Student: The target is a DUF7124 domain-containing protein from unclassified Halobacteriales.

Target sequence: MSVVHDSETGEMALAFSLTAVKRLANPAAAFEDARTWSRHVGIVGDDVAAIEAFVDRHGLQQDFEQGDRDRWLALAELAEASSAPRKVHVGAGPERRPFAEQAGWEYLIVDDAAAKAGWELTPPDEPADSRDRRDTGMPADEEGPLERLRRLFGG

Starting minibinder: SEAALKARMEAARELRKLLMKAQDDLLEKGDPSEEDRAALERIERIILKGSREAFEAYLRYKRQ

Backbone model:
């Protein structure tokens, strides 16, 4: 079902971060469940191409059109436009809570959201797509992401 | 100007993407060194603070 009735299908706009949705053992089942009580269900994030690839791989129905917008601006715009009485952003950790709240969204970490909804999480030491980040054996002269950050911030 | 605020938001986004890649790499390896973990935590605080400031500035501009 792609159409949401205000009175029948849900009181919530539900936006996961990509990192949070990757923590779910079965993202497709969680999306199907969430649609029975949410008006909109989707994923937002800093890397839209990665979101699109994830959505295609798992056959998810994405209700949000983020485009090239910044994740937090997109949430702020949707909070102003949506008539959903509750707007909940589900993230992977507590550090993003102030952003979600500034954008007009309630914030839950995925552990809490999964416990409330009855969704299973992947084991903490083996995320669902961990093999996609396999050690590439990068050449010794290529700079890794942490080394790049240390150079930029002196640490 | 609005263009400068948007550019600031875009720069902050790129840093958040790089931070996520660094965090993912440490999780993949497991058992990161104390020095790497501490550096990443410090860098995360800096990046997220800058991101919040950029976002706050843009929201203030749009609400005028």
């Amino acid at each position: 079902m792609s159409v949401v009735h205000d009175s029948e299908t849900g009181e919530m706009a539900l936006a996961f971060s990509l990192t949070a949705v990757k923590r779910l053992a079965n993202p497709a089942a969680a999306f199907e469940d969430a649609r029975t009580w949410s008006r909109h269900v989707g994923i937002v994030g800093d890397d839209v191409a990665a979101i699109e690839a994830f959505v295609d791989r798992h056959g998810l129905q994405q209700d949000f059109e983020q485009g090239d917008r910044d994740r937090w601006l997109a949430l702020a715009e949707l909070a102003e436009a949506s008539s959903a009485p509750r707007k909940v952003h589900v993230g992977a950790g507590p550090e993003r809570r102030p952003f979600a709240e500034q954008a007009g969204w309630e914030y839950l970490i995925v552990d809490d959201a999964a416990a409330k909804a009855g969704w299973e999480l992947t084991p903490p030491d083996e995320p669902a797509d961990s093999r996609d980040r396999r050690d590439t054996g990068m050449p010794a002269d290529e700079e890794g992401p942490l080394e790049r950050l240390r150079r930029l911030f002196g640490g | 100007s609005e263009a400068a605020l948007k550019a600031r938001m875009e720069a902050a986004r790129e840093l958040r993407k790089l931070l996520m890649k660094a965090q993912d790499d440490l999780l993949e390896k497991g058992d990161p060194s104390e020095e790497d973990r501490a550096a990443l935590e410090r860098i995360e605080r800096i990046i997220l603070k800058g991101s919040r400031e950029a976002f706050e500035a843009y929201l203030r501009y749009k609400r005028q």

All structures and binding effects discussed here are computed predictions rather than measurements.

In the first step, binder D25 lies against target P145, while L27 has no steady partner. What does D25→E/L27→K do to predicted affinity?

Tutor: It raises it, so this becomes the baseline. E25 still meets P145, and K27 forms a salt bridge with target E95. The binder also shifts, bringing its R16 against target W72 and F99. The new charge pair may help, though neither substitution is tested alone.

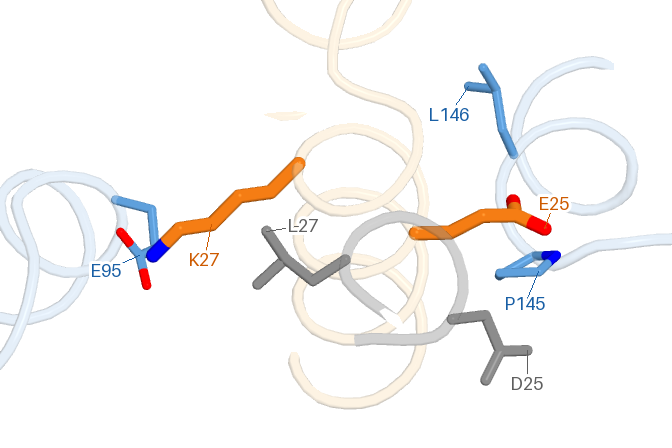
D25→E/L27→K near target E95, P145 and L146, with old side chains gray, new ones orange and target residues blue. These views use one predicted model apiece and draw its polar contacts as dashes; some don't hold up in repeat predictions, and the text doesn't count them.

Student: Binder R13 touches target D70, and L18 rests on P145, R148 and L149. Is predicted binding better or worse with R13→H/L18→F?

Tutor: Much worse. F18 keeps the same partners, but H13 loses D70, and the bridge from binder K27 to target E95 disappears. A shorter, mostly neutral histidine may suit the acidic site poorly, or the ring at 18 may be too bulky.

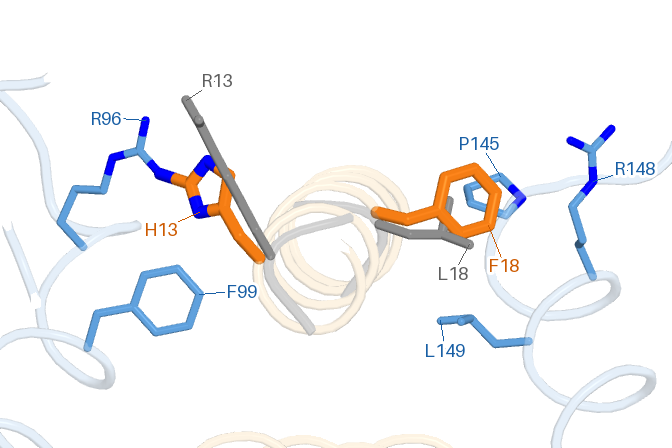
R13→H/L18→F with target F99, P145, R148 and L149, the old binder overlaid on the new pose.

Student: Take that leucine again, along with binder E25, which also touches target P145. Keep or cut L18→F/E25→K?

Tutor: Cut; predicted binding falls sharply. No reliable bound arrangement emerges, so there are no contacts to interpret. Both steps containing F18 fare badly, casting suspicion on the ring without isolating it.

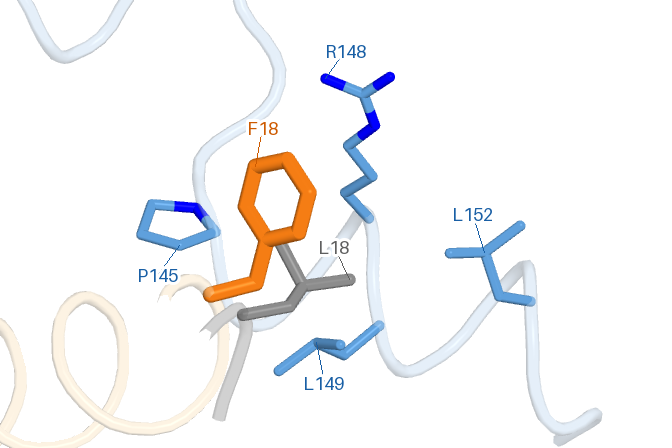
L18→F beside target P145, R148, L149 and L152.

Student: Binder K6 makes no lasting target contact, and I46 leans on target F153. Does K6→E/I46→K weaken or strengthen the modelled grip?

Tutor: It strengthens it, and both substitutions join the baseline. E6 stays clear of the target, while K46 still meets F153. Lysine's hydrocarbon stem can cover a ring while its charge stays in water, but the contacts don't explain the gain.

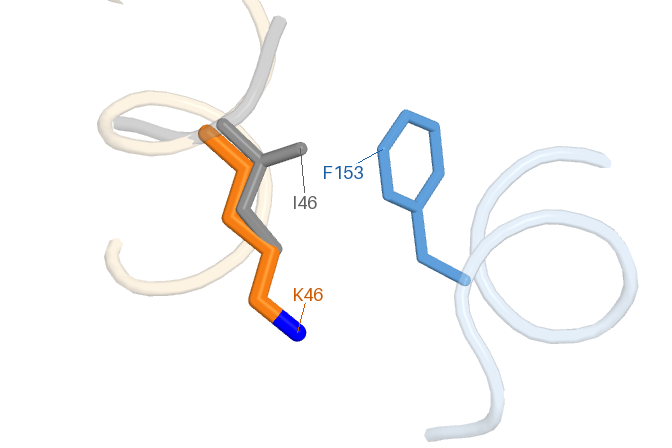
I46→K beside target F153.

Student: Binder K21 sits against target P145, and E28 only grazes D132 and R134. Is K21→F/E28→D expected to strengthen binding?

Tutor: No, predicted binding gets weaker. F21 stays on P145, D28 brushes only D132, and binder L19 loses target L149. The ring finds no extra partner, and the shorter acid may fall short of R134.

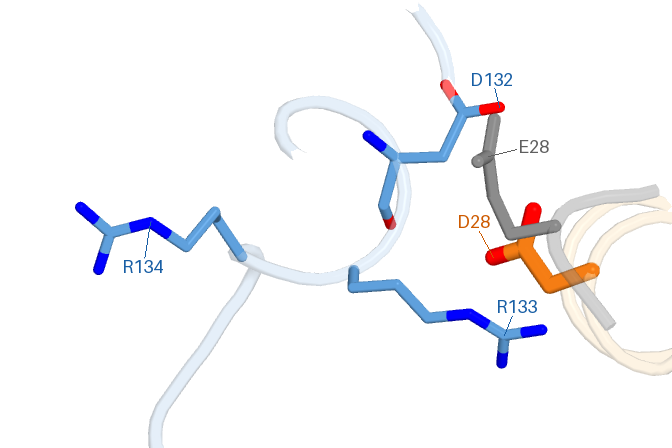
E28→D near target D132, R133 and R134.

Student: Binder L48 covers target P98, F99 and Q102, and R52 has a backbone hydrogen bond with Q102. How would you classify L48→Q/R52→D?

Tutor: Strongly detrimental in the prediction, with no trustworthy pose. Glutamine plausibly makes a poor cover for proline and phenylalanine, though the charge reversal at 52 could also be responsible.

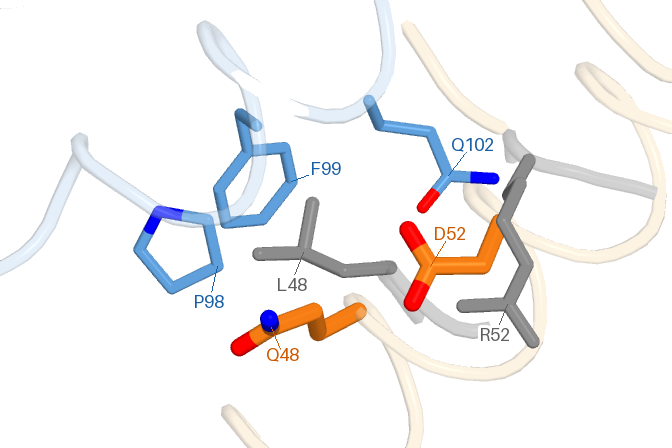
L48→Q/R52→D near target P98, F99 and Q102.

Student: What does L18→N/R52→S do to computed affinity, given binder L18's contacts with target P145, R148 and L149, and R52's bond to Q102?

Tutor: It lowers it greatly. S52 still hydrogen-bonds to Q102, but N18 retains only L149. A small polar side chain probably leaves this largely nonpolar patch underfilled.

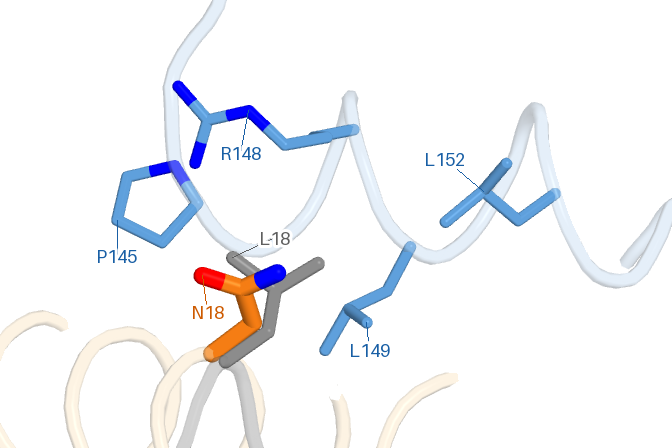
L18→N beside target P145, R148, L149 and L152.

Student: Binder Q23 hydrogen-bonds to target R96 and touches F99, while L59 meets A76 and E77. Better or worse with Q23→M/L59→F?

Tutor: Most likely far worse. F59 additionally reaches target E80, but M23 trades its old partners for E95, and binder F55 loses target Q102. Methionine cannot reproduce the amide's hydrogen bond, which may outweigh any added surface.

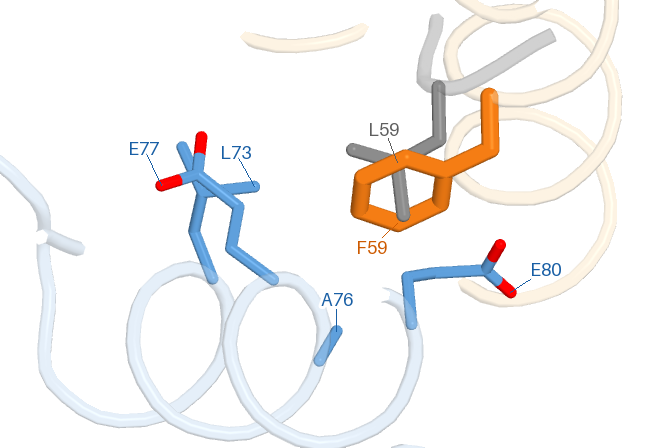
L59→F beside target L73, A76, E77 and E80.

Student: Binder R13 touches target D70, and M20 lies among W72, R96 and F99. What is your call on R13→K/M20→F?

Tutor: Cut; modelled binding is much poorer. K13 only skims D70, F20 loses W72, and binder Q23 gives up R96 and F99. A rigid ring may not fit where flexible methionine does, although the lysine's share is unresolved here.

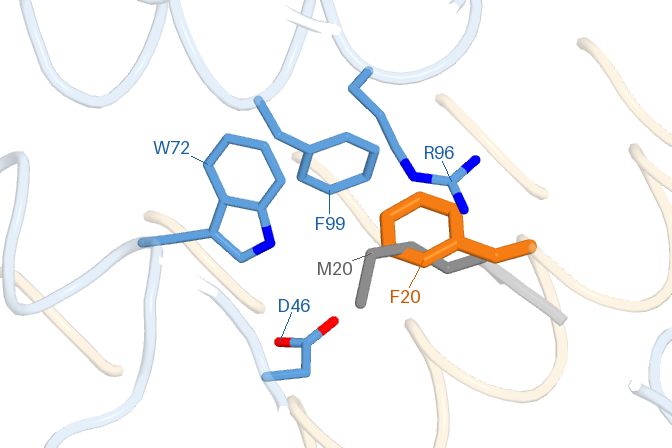
M20→F near target W72, R96 and F99.

Student: Besides binder M20 in that site, I43 contacts target L149, R150 and F153. Does M20→A/I43→V weaken or strengthen the predicted hold?

Tutor: It weakens it. A20 has no stable contact, V43 loses R150, and the binder shifts, taking its R16 off target W72 and F99. Both substitutions remove hydrocarbon, so poorer filling is a reasonable explanation.

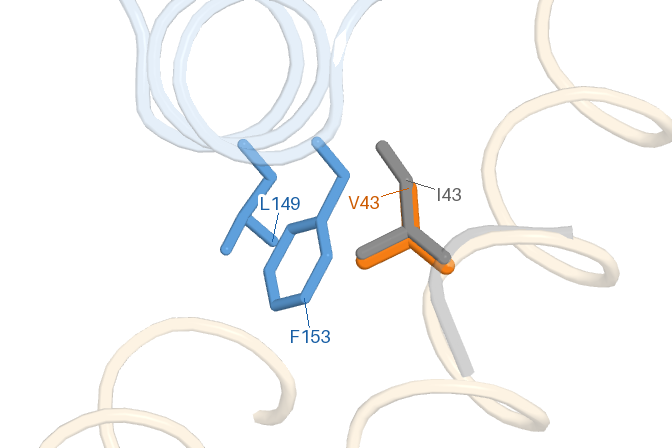
I43→V beside target L149 and F153, the old binder overlaid on the new pose.

Student: Binder R16 forms a salt bridge with target D70 and lies against W72 and F99. F55 touches W72, L73, A76, Q102 and A103. Does R16→N/F55→N strengthen binding?

Tutor: No, it is predicted to be far weaker. N16 keeps only F99, N55 keeps only L73, and binder S51 and R52 lose their hydrogen bonds to Q102. Asparagine seems too small for either role, supplying neither arginine's charge nor phenylalanine's broad face.

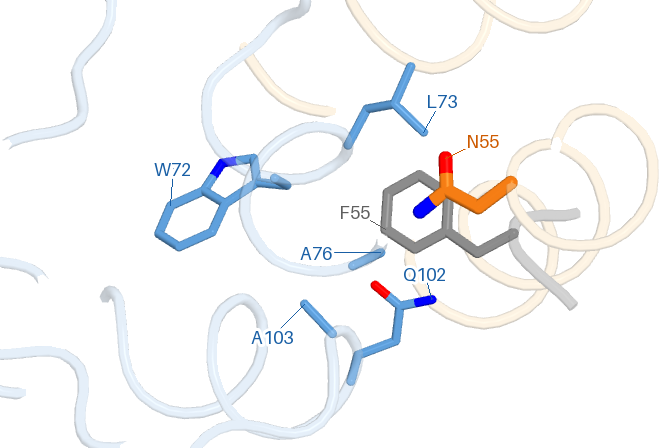
F55→N near target W72, L73, A76, Q102 and A103.

Student: Binder E35 has a backbone hydrogen bond with target R150, and L40 rests on L146. Is E35→Q/L40→V enhancing, neutral or detrimental?

Tutor: Highly detrimental, as modelled. V40 still meets L146, but Q35 hardly reaches R150. Removing a negative charge near arginine may cost something, as may valine's lower preference for helices. The small contact changes don't fully explain so large a drop.

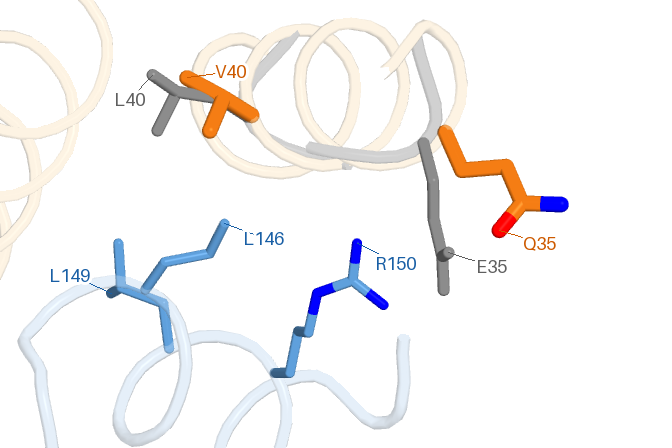
E35→Q/L40→V near target L146, L149 and R150.

Student: Binder I43 sits against target L149, R150 and F153, and S51 hydrogen-bonds to Q102. What does I43→T/S51→L do to affinity?

Tutor: The prediction drops steeply, and the binder has no dependable placement. Threonine brings a hydroxyl to a greasy patch, while leucine replaces a hydrogen-bonding group with bulk. Either could be damaging.

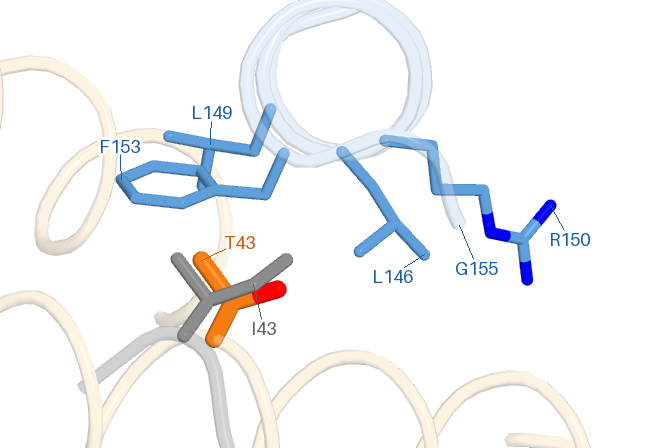
I43→T near target L146, L149, R150 and F153.

Student: Binder M20 touches target W72, R96 and F99, and K46 touches F153. Is binding better or worse with M20→F/K46→M?

Tutor: Much worse, most likely. M46 keeps F153, but F20 again misses W72. Binder Q23 loses R96 and F99, and D24 loses its salt bridge to R96. Similar damage alongside a different substitution suggests that F20 disturbs this polar network.

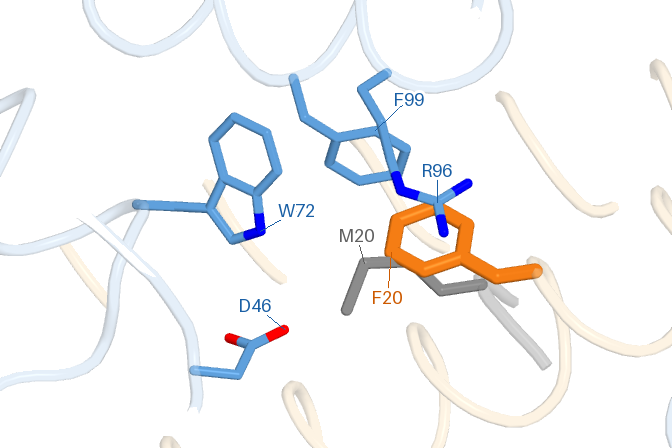
M20→F beside target W72, R96 and F99.

Student: Binder R13 contacts target D70, and E44 contacts P98. Keep or cut R13→K/E44→S?

Tutor: Keep; predicted binding improves, giving a new baseline. K13 holds on to D70, S44 has no regular partner, and binder Q23 gains contact with target E95, including a hydrogen bond to its backbone. Trimming the glutamate may let the helices settle closer. Lysine is evidently tolerated at 13, which points further toward F20 in their earlier pairing.

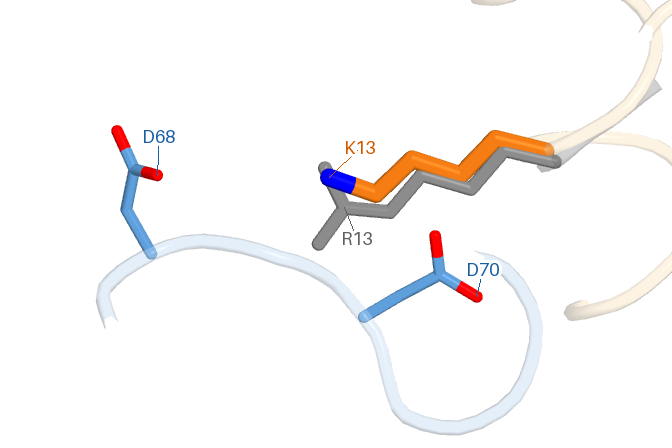
R13→K near target D68 and D70.

Student: Binder M20 still meets target W72, R96 and F99, and L48 covers P98, F99 and Q102. Does M20→L/L48→M weaken or strengthen the grip?

Tutor: It weakens the computed grip considerably. L20 makes no persistent contact, M48 retains only F99, and binder Q23 loses its hydrogen bonds to E95 and R96. The swap preserves overall composition, so shape probably matters as well as hydrophobicity.

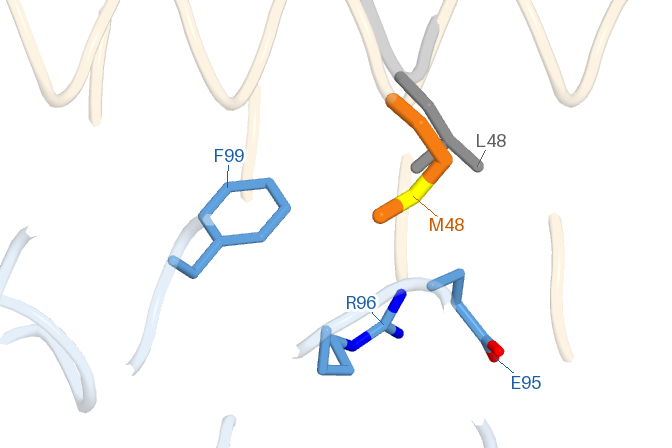
L48→M near target E95, R96 and F99, the old binder overlaid on the new pose.

Student: Binder K21 touches target P145, while D24 pairs with R96 but sits near the like-charged E95. Does K21→E/D24→E strengthen binding?

Tutor: No, expected binding is far weaker. E21 stays on P145, but E24 loses the salt bridge and finds no replacement. Aspartate's shorter length may position the charge better, though reversing the charge at 21 may also hurt.

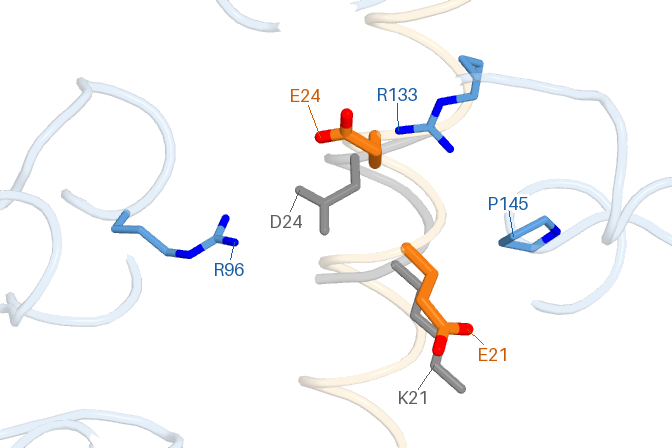
K21→E/D24→E near target R96, R133 and P145.

Student: With binder M20 against target W72, R96 and F99, and E35 in a backbone hydrogen bond with R150, how do you classify M20→V/E35→W?

Tutor: Severely detrimental to predicted affinity. W35 keeps that bond and lies against R150, but V20 misses W72, and binder D24 loses its bridge to R96. Every replacement tried at 20 loses W72, suggesting that methionine's long, unbranched chain fits particularly well.

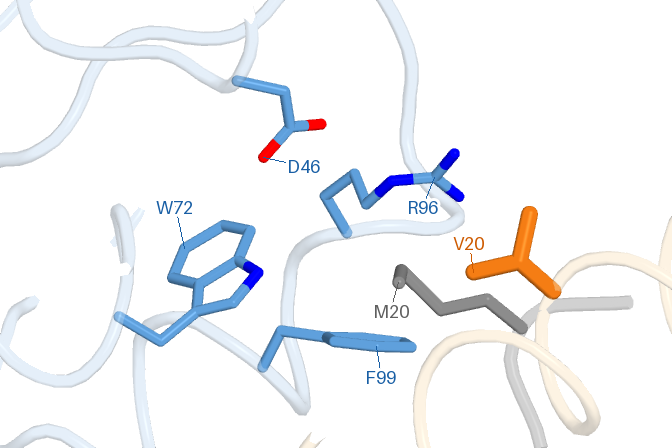
M20→V beside target W72, R96 and F99.

Student: Binder L18 rests on target P145, R148 and L149. Q23 touches E95 and F99, and hydrogen-bonds to R96 and the E95 backbone. What does L18→Q/Q23→Y do?

Tutor: It lowers predicted affinity a great deal. Q18 gains a hydrogen bond to R148 and keeps L149, but loses P145. Y23 touches E95 and F99 without glutamine's hydrogen bonds. The new polar link apparently cannot repay those losses.

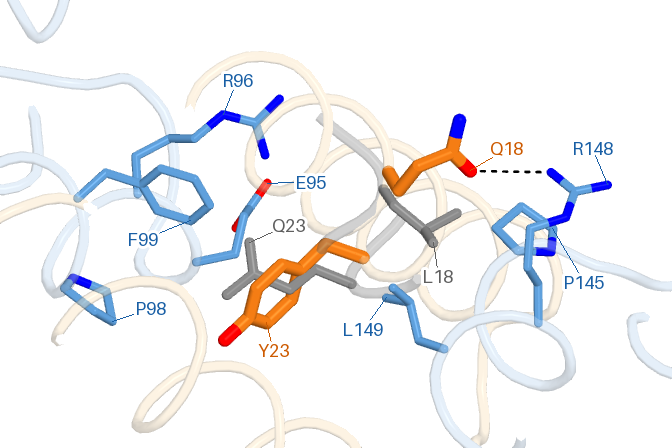
L18→Q/Q23→Y near target E95, R96, F99, P145, R148 and L149.

Student: Which design comes out best overall?

Tutor: The baseline carrying K6→E/R13→K/D25→E/L27→K/E44→S/I46→K. It is predicted to bind far better than the start, with a confidently modelled interface.

Final sequence: SEAALEARMEAAKELRKLLMKAQDELKEKGDPSEEDRAALERISRKILKGSREAFEAYLRYKRQ

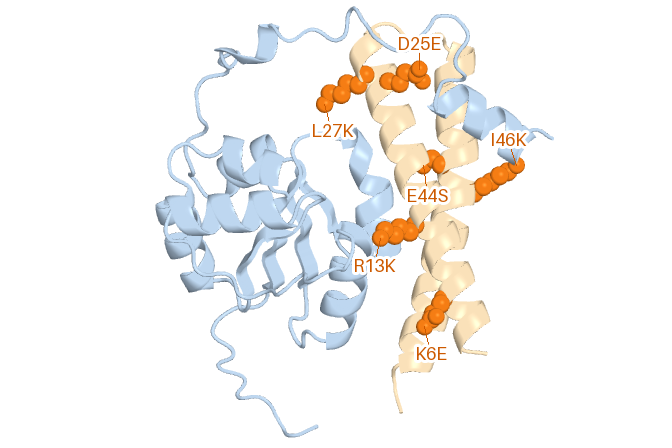
The final complex, with the target pale blue, the binder pale orange and side chains differing from the start as orange spheres.

Student: So what does this target want from a binder?

Tutor: The predictions favor well-fitted nonpolar side chains on two patches. Around target W72, L73, P98 and F99, that means flexible methionine at binder position 20, leucine at 48 and phenylalanine at 55. Around target P145, L146, L149 and F153, it means leucine at binder positions 18 and 40 and isoleucine at 43.

They also favor polar partners of suitable charge and length. Binder R16 pairs with target D70, with K13 alongside. Binder Q23, D24 and K27 engage target E95 and R96, binder S51 bonds to target Q102, and binder E35 and D36 face target R150. Lysine at 46 and a small serine at 44 are accommodated.

The models argue against rings at 18 or 20, smaller or polar replacements in the nonpolar patches, and changes that break the network around target R96. Even conservative swaps can cost predicted affinity. Since the substitutions all come in pairs, these preferences are inferences, firmest at 18 and 20, where several variants agree.